Client: What is the target?

Consultant: It is a protein from an unclassified Acidovorax, annotated as containing an alkaline proteinase inhibitor/outer membrane lipoprotein Omp19 domain. The site is mostly a face of beta strands, bordered by loops.

Client: The target sequence, possibly a single domain, is: MPASRLAAQWEGPALVGQLQLRLIVLDAERGAVAAALTVGSPQCSGGLDSLGQWQRGILVLKPYRPEPDAAACEVQVRVDADGRRAWVSETGCGAYRGAACVFEGQLQAR

The starting minibinder, 94 residues long, is: NKKKYSNKELKSFLEKLLKKYYKKKGKSEKEIDEIVSKLMKEFDKIAKEAKNQGGSQFMIIIEFLIKLQEDEEIDDEVVEFIIKFLLNYEFLNQ

Backbone model:
Amino acid sequence: MPASRLAAQWEGPALVGQLQLRLIVLDAERGAVAAALTVGSPQCSGGLDSLGQWQRGILVLKPYRPEPDAAACEVQVRVDADGRRAWVSETGCGAYRGAACVFEGQLQAR
Amino acid sequence: NKKKYSNKELKSFLEKLLKKYYKKKGKSEKEIDEIVSKLMKEFDKIAKEAKNQGGSQFMIIIEFLIKLQEDEEIDDEVVEFIIKFLLNYEFLNQ
């Protein structure tokens, strides 16, 4: 699925709370994307302003302006073949969220 | 430690880009004022909602671009034009 077919607005249940992803395709041929990912519950919140790379059904998000001494953060958004559902996981993103929630869960396109 | 600018400064930057784009496309001053005023009201709504929810300026920009893409009266080329300048502006501020 080409990047130009990616839905711009996504939401769904996180492992804890609710996920939202908003994205815009910067360069469809190169698979470049800008994305804002949030997670929220009454006790915990997080946000990641990211640049992403789309490849073979996976959108890999990295911080747009990384925090200087923070661990490297990466979020993977695995989009299904019809582009309607996605699964989110993260590595090293603790600087962008509270400790009680993670960028993990499911998204549906709106 | 991020460089900060106000939502008013971001709005002014986007307003100038939109006016530049529509002048290049040959629209009259009256047409430009109508289109850009409508879009700046939409920007204000997005910025207010972001402030209420703790959203970033990065998120405001993305939401604004999404609104431009969804507006059937707005051509897709304007989004590409804005993206080109936003990337250069963000690059220069790093």
């Amino acid at each position: 699925m080409p990047a130009s077919r990616l839905a711009a607005q996504w939401e769904g249940p996180a492992l804890v709370g609710q996920l939202q992803l908003r994205l815009i395709v910067l360069d469809a041929e190169r698979g470049a994307v800008a994305a804002a990912l949030t997670v929220g519950s009454p006790q915990c919140s997080g946000g990641l302003d990211s640049l992403g790379q789309w490849q073979r059904g996976i959108l890999v998000l990295k911080p747009y302006r990384p925090e200087p001494d923070a661990a490297a953060c990466e979020v993977q958004v695995r989009v299904d073949a019809d582009g309607r559902r996605a699964w989110v996981s993260e590595t090293g993103c603790g600087a962008y969220r509270g400790a009680a929630c993670v960028f993990e869960g499911q998204l549906q396109a709106r | 430690n991020k460089k900060k600018y106000s939502n008013k400064e971001l709005k002014s930057f986007l307003e100038k880009l939109l006016k530049k784009y529509y002048k290049k496309k040959g629209k009259s001053e009256k047409e430009i004022d109508e289109i850009v005023s409508k879009l700046m009201k939409e920007f204000d709504k997005i910025a207010k909602e972001a402030k209420n929810q703790g959203g970033s300026q990065f998120m405001i920009i993305i939401e604004f671009l999404i609104k431009l893409q969804e507006d059937e009266e707005i051509d897709d080329e304007v989004v590409e034009f804005i993206i080109k300048f936003l990337l250069n502006y963000e690059f220069l501020n790093q």

How do they meet?

Consultant: The binder's third helix lies across target R22, I24 and A34 to A36, and its fourth helix reaches target L26. Every structure and binding effect here is computed, not measured.

Client: In the first round, does I to P at position 66 undermine the starting design's predicted binding?

Consultant: Yes, severely. Binder I66, in the third helix, rests against target A8, Q9 and R22. With proline, no reliable bound arrangement emerges. Proline lacks the backbone NH a helix needs, so it probably distorts this one.

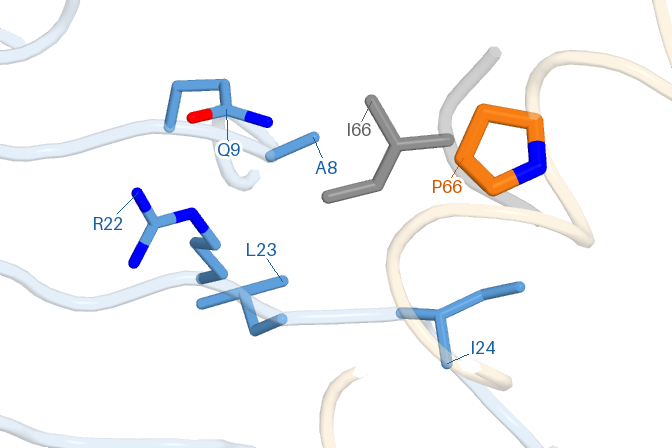
I to P at position 66 beside target A8, Q9, R22, L23 and I24, with the old side chain gray, the new one orange and target residues blue. Each close-up shows one of several predicted models, with close polar atoms joined by dashes; a bond that most other predictions lack is treated as absent in the text.

Client: With E to P at position 90, is the modelled complex more or less stable?

Consultant: About equally stable. Binder E90 only grazes target Y64 and R65, and proline makes no lasting contact. A loop presumably accommodates proline more easily than a helix. The starting design remains the current lead.

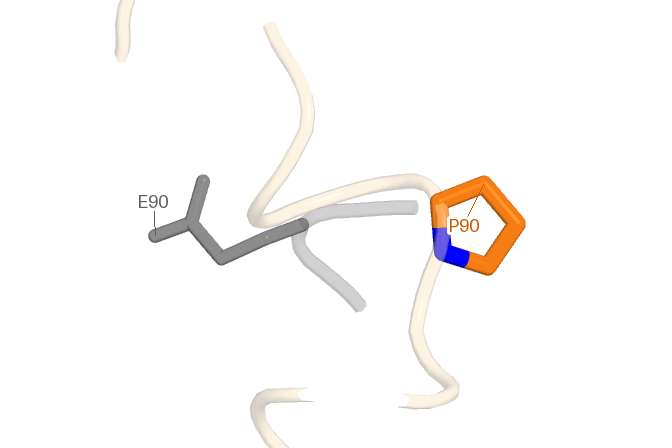
E to P at position 90, with the old binder laid onto the new pose.

Client: In your opinion, does L to I at position 87 push predicted affinity up or down?

Consultant: Up, so this becomes the current lead. Binder L87, in the fourth helix, brushes target L26, while isoleucine has no persistent contact. However, binder F58 now reaches target L51, so the benefit may come indirectly from how the binder settles.

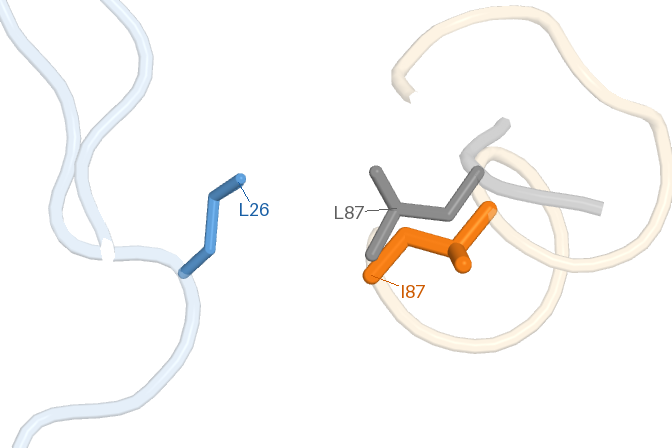
L to I at position 87, near target L26.

Client: What do you anticipate for binding with L to V at position 92?

Consultant: A steep predicted decline. Binder L92, in the C-terminal loop, lightly touches target L26, A34, L51 and Y64, and the shorter valine holds none of them. Binder F91 gains packing against target Y64, but binder F58 and Q94 lose target L51, and binder N93 loses a hydrogen bond to target R65.

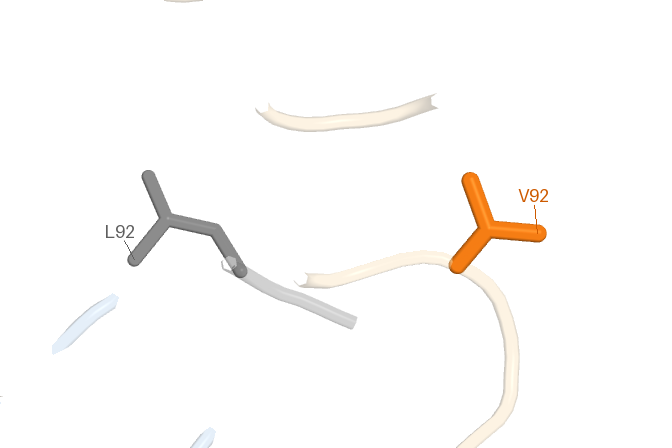
L to V at position 92, with the old binder superposed on the new pose.

Client: Does L to Y at position 92 bind better or worse than the current lead in the predictions?

Consultant: Worse. Tyrosine also loses leucine's light contacts, and binder F58 again leaves target L51. Binder E90 trades a backbone hydrogen bond to target R65 for a salt bridge. Since both smaller and larger side chains fail, leucine's shape seems to matter.

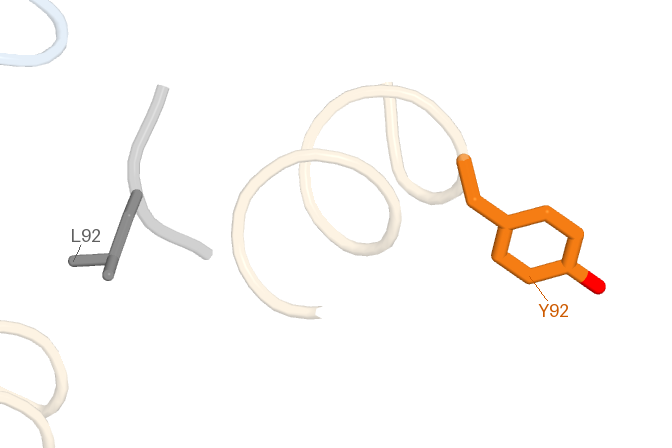
L to Y at position 92, with the old binder overlaid on the new pose.

Client: Does F to T at position 58 undermine what the current lead is predicted to do well?

Consultant: Yes, drastically. Binder F58, in the third helix, spreads over target A34, D49, S50, L51 and Y64. With threonine, the binder finds no convincing placement. A small polar side chain probably cannot cover the surface that the aromatic ring does.

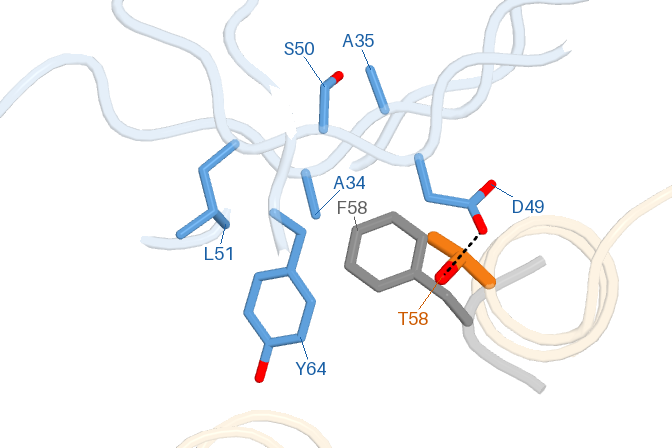
F to T at position 58, with target A34, A35, D49, S50, L51 and Y64.

Client: Would L to V at position 65 make the computed complex more or less stable?

Consultant: Neither, really. Both side chains sit against target I24 from the third helix, and binder I62 now joins in, so a smaller hydrophobe seems sufficient. Binder N93 loses a hydrogen bond to target R65 and binder Q94 leaves target L51, at no evident cost. The current lead stays.

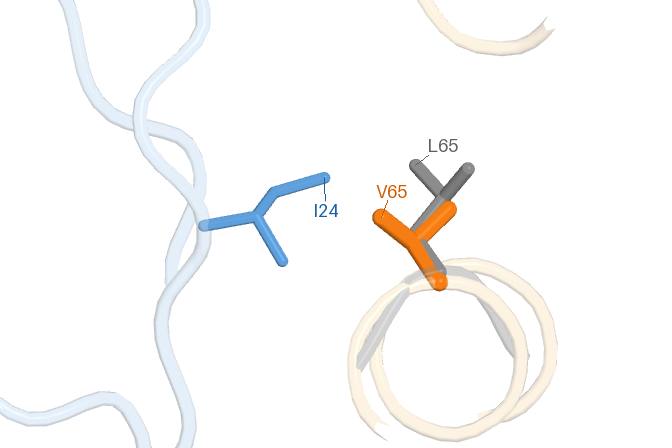
L to V at position 65, beside target I24.

Client: Which way does F to L at position 91 move the expected affinity?

Consultant: Down. Binder F91 makes a backbone hydrogen bond to target Y64, which leucine does not maintain. Binder E90 switches its hydrogen bonding from target R65 to Y64, and binder N93 and Q94 lose contacts too. Leucine has the same backbone groups, so the ring may help by positioning the loop.

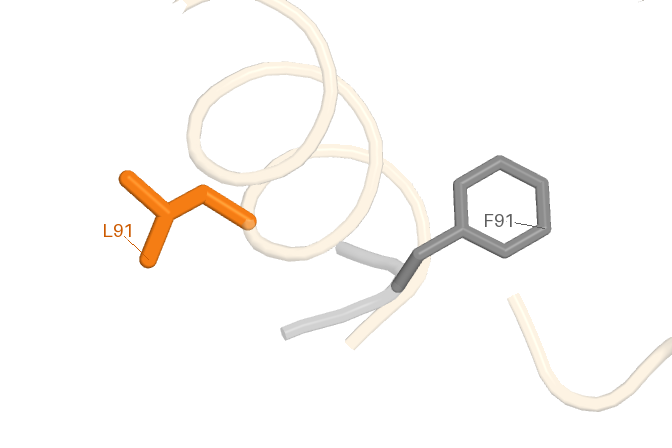
F to L at position 91, with the old binder laid over the new pose.

Client: What outcome do you expect from Q to R at position 94?

Consultant: Essentially no change in predicted binding, so it is not kept. Binder Q94, the terminal residue, lies against target L51 and hydrogen bonds to the backbone of target P63 and R65. Arginine, also long and polar, preserves all but the R65 bond, which appears dispensable.

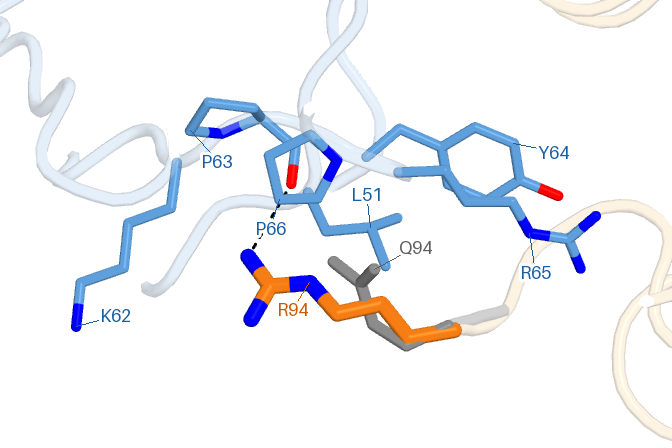
Q to R at position 94, among target L51, P63, Y64 and R65.

Client: Is I to E at position 66 modelled to bind better or worse than the current lead?

Consultant: Worse. Isoleucine here covers target A8, Q9, R22 and I24. Glutamate keeps A8, forms a salt bridge with R22 and hydrogen bonds to the backbone of target L23, but gives up Q9 and I24. The new polar bonds probably fail to repay the lost packing and the cost of stripping water from a charge.

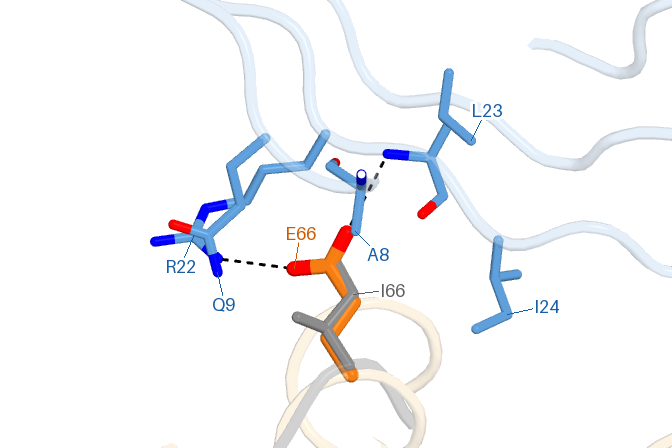
I to E at position 66, with target A8, Q9, R22, L23 and I24.

Client: Does L to M at position 92 weaken the current lead's predicted hold?

Consultant: Yes, it does. Methionine is hydrophobic and similar in size, yet retains none of leucine's glancing contacts. Binder F91 and N93 lose hydrogen bonds to target Y64 and R65. All three replacements here separate binder F58 from target L51, suggesting that leucine helps seat its neighbors.

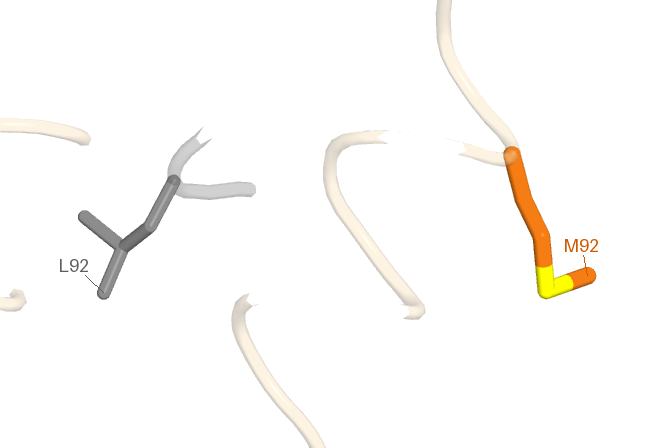
L to M at position 92, with the old binder superposed on the new pose.

Client: If I to R at position 83 goes in, is the predicted complex more or less stable?

Consultant: Much less stable. Binder I83, in the fourth helix, leans on target L26. Arginine still does, and adds a hydrogen bond to its backbone. Binder I87 and L92 gain contacts, but binder F58 loses target L51 and binder E90 loses its backbone bond to target R65. A long, charged side chain likely fits this hydrophobic spot poorly and shifts the interface.

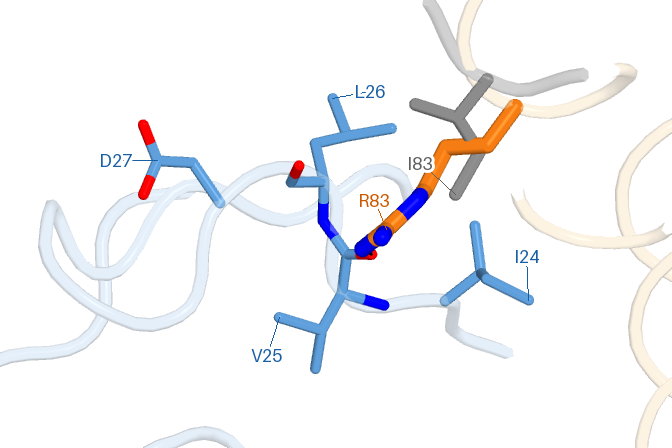
I to R at position 83, near target I24, V25, L26 and D27.

Client: I'd welcome your view on whether Y to R at position 89 raises or lowers computed affinity.

Consultant: It raises it, and joins I87 in the current lead. Neither side chain, on the binder's fourth helix, stays in touch with the target, and binder N93 even loses one hydrogen bond to target R65. The contacts do not explain this gain.

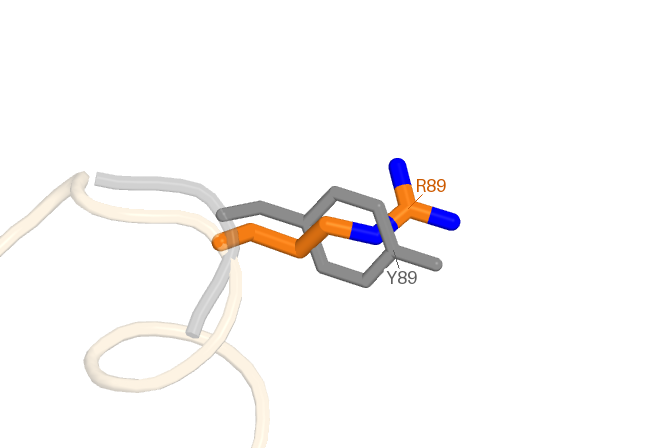
Y to R at position 89, with no target residue close enough to draw.

Client: What would you anticipate from E to S at position 80?

Consultant: Predicted binding is about unchanged, and the current lead stands. Neither residue engages the target from this part of the fourth helix, so removing the charge apparently matters little.

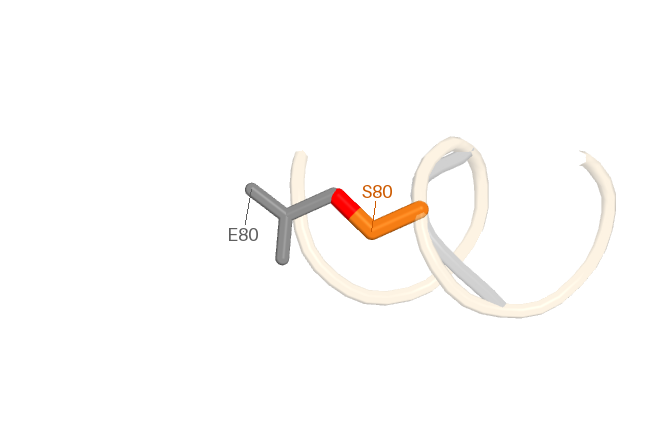
E to S at position 80, with no target residue near enough to show.

Client: Should N to Q at position 93 bind better or worse than the current lead?

Consultant: About the same in the predictions, so it is not adopted. Both residues hydrogen bond to target R65 through their own backbone, which plausibly makes side-chain length unimportant. Binder F91 loses its bond to target Y64 without a clear penalty, so that bond alone may not explain its value.

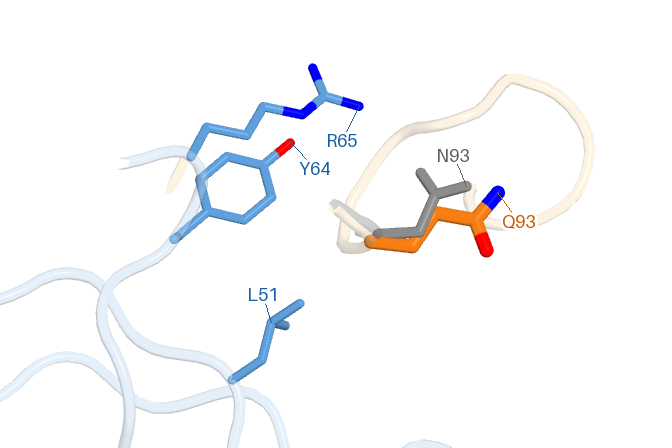
N to Q at position 93, beside target L51, Y64 and R65.

Client: Does E to F at position 63 undercut the current lead's modelled binding?

Consultant: No, it keeps pace, though it is not carried forward. Binder E63, in the third helix, both lies along target R22 and forms a salt bridge with it. Phenylalanine keeps only the packing. Either the salt bridge contributes little, or a ring against arginine compensates.

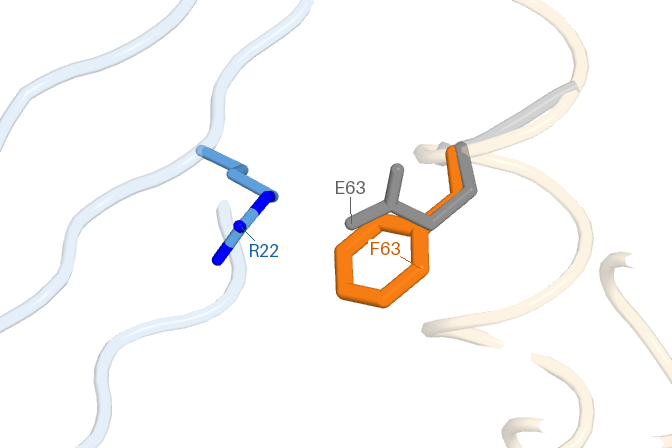
E to F at position 63, beside target R22.

Client: Which design is best overall?

Consultant: The one combining L to I at position 87 with Y to R at position 89. It is predicted to bind far better than the starting design, with a confidently modelled interface. Its sequence is: NKKKYSNKELKSFLEKLLKKYYKKKGKSEKEIDEIVSKLMKEFDKIAKEAKNQGGSQFMIIIEFLIKLQEDEEIDDEVVEFIIKFLINREFLNQ

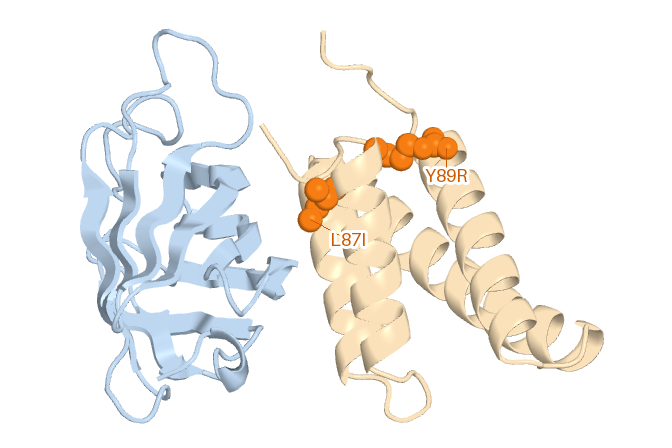
The whole final complex, with the target pale blue, the binder pale orange and side chains that differ from the start as orange spheres.

Client: So what does this target want from a binder?

Consultant: The predictions favor hydrophobic side chains, held on intact helices, against its strands. That means an aromatic ring at binder position 58 by target L51 and Y64, isoleucine at 66 by target A8, Q9 and R22, and isoleucine at 83 on target L26. At binder position 65, leucine or valine serves against target I24.

In the binder's terminal loop, they favor F91 and L92, while positions 90, 93 and 94 tolerate the replacements tried, as do helical positions 63 and 80. They also favor binder I87 and R89, although neither steadily touches the target. Avoid proline in the main binding helix, a small polar residue at 58, and charges at 66 or 83, even when these add hydrogen bonds or a salt bridge.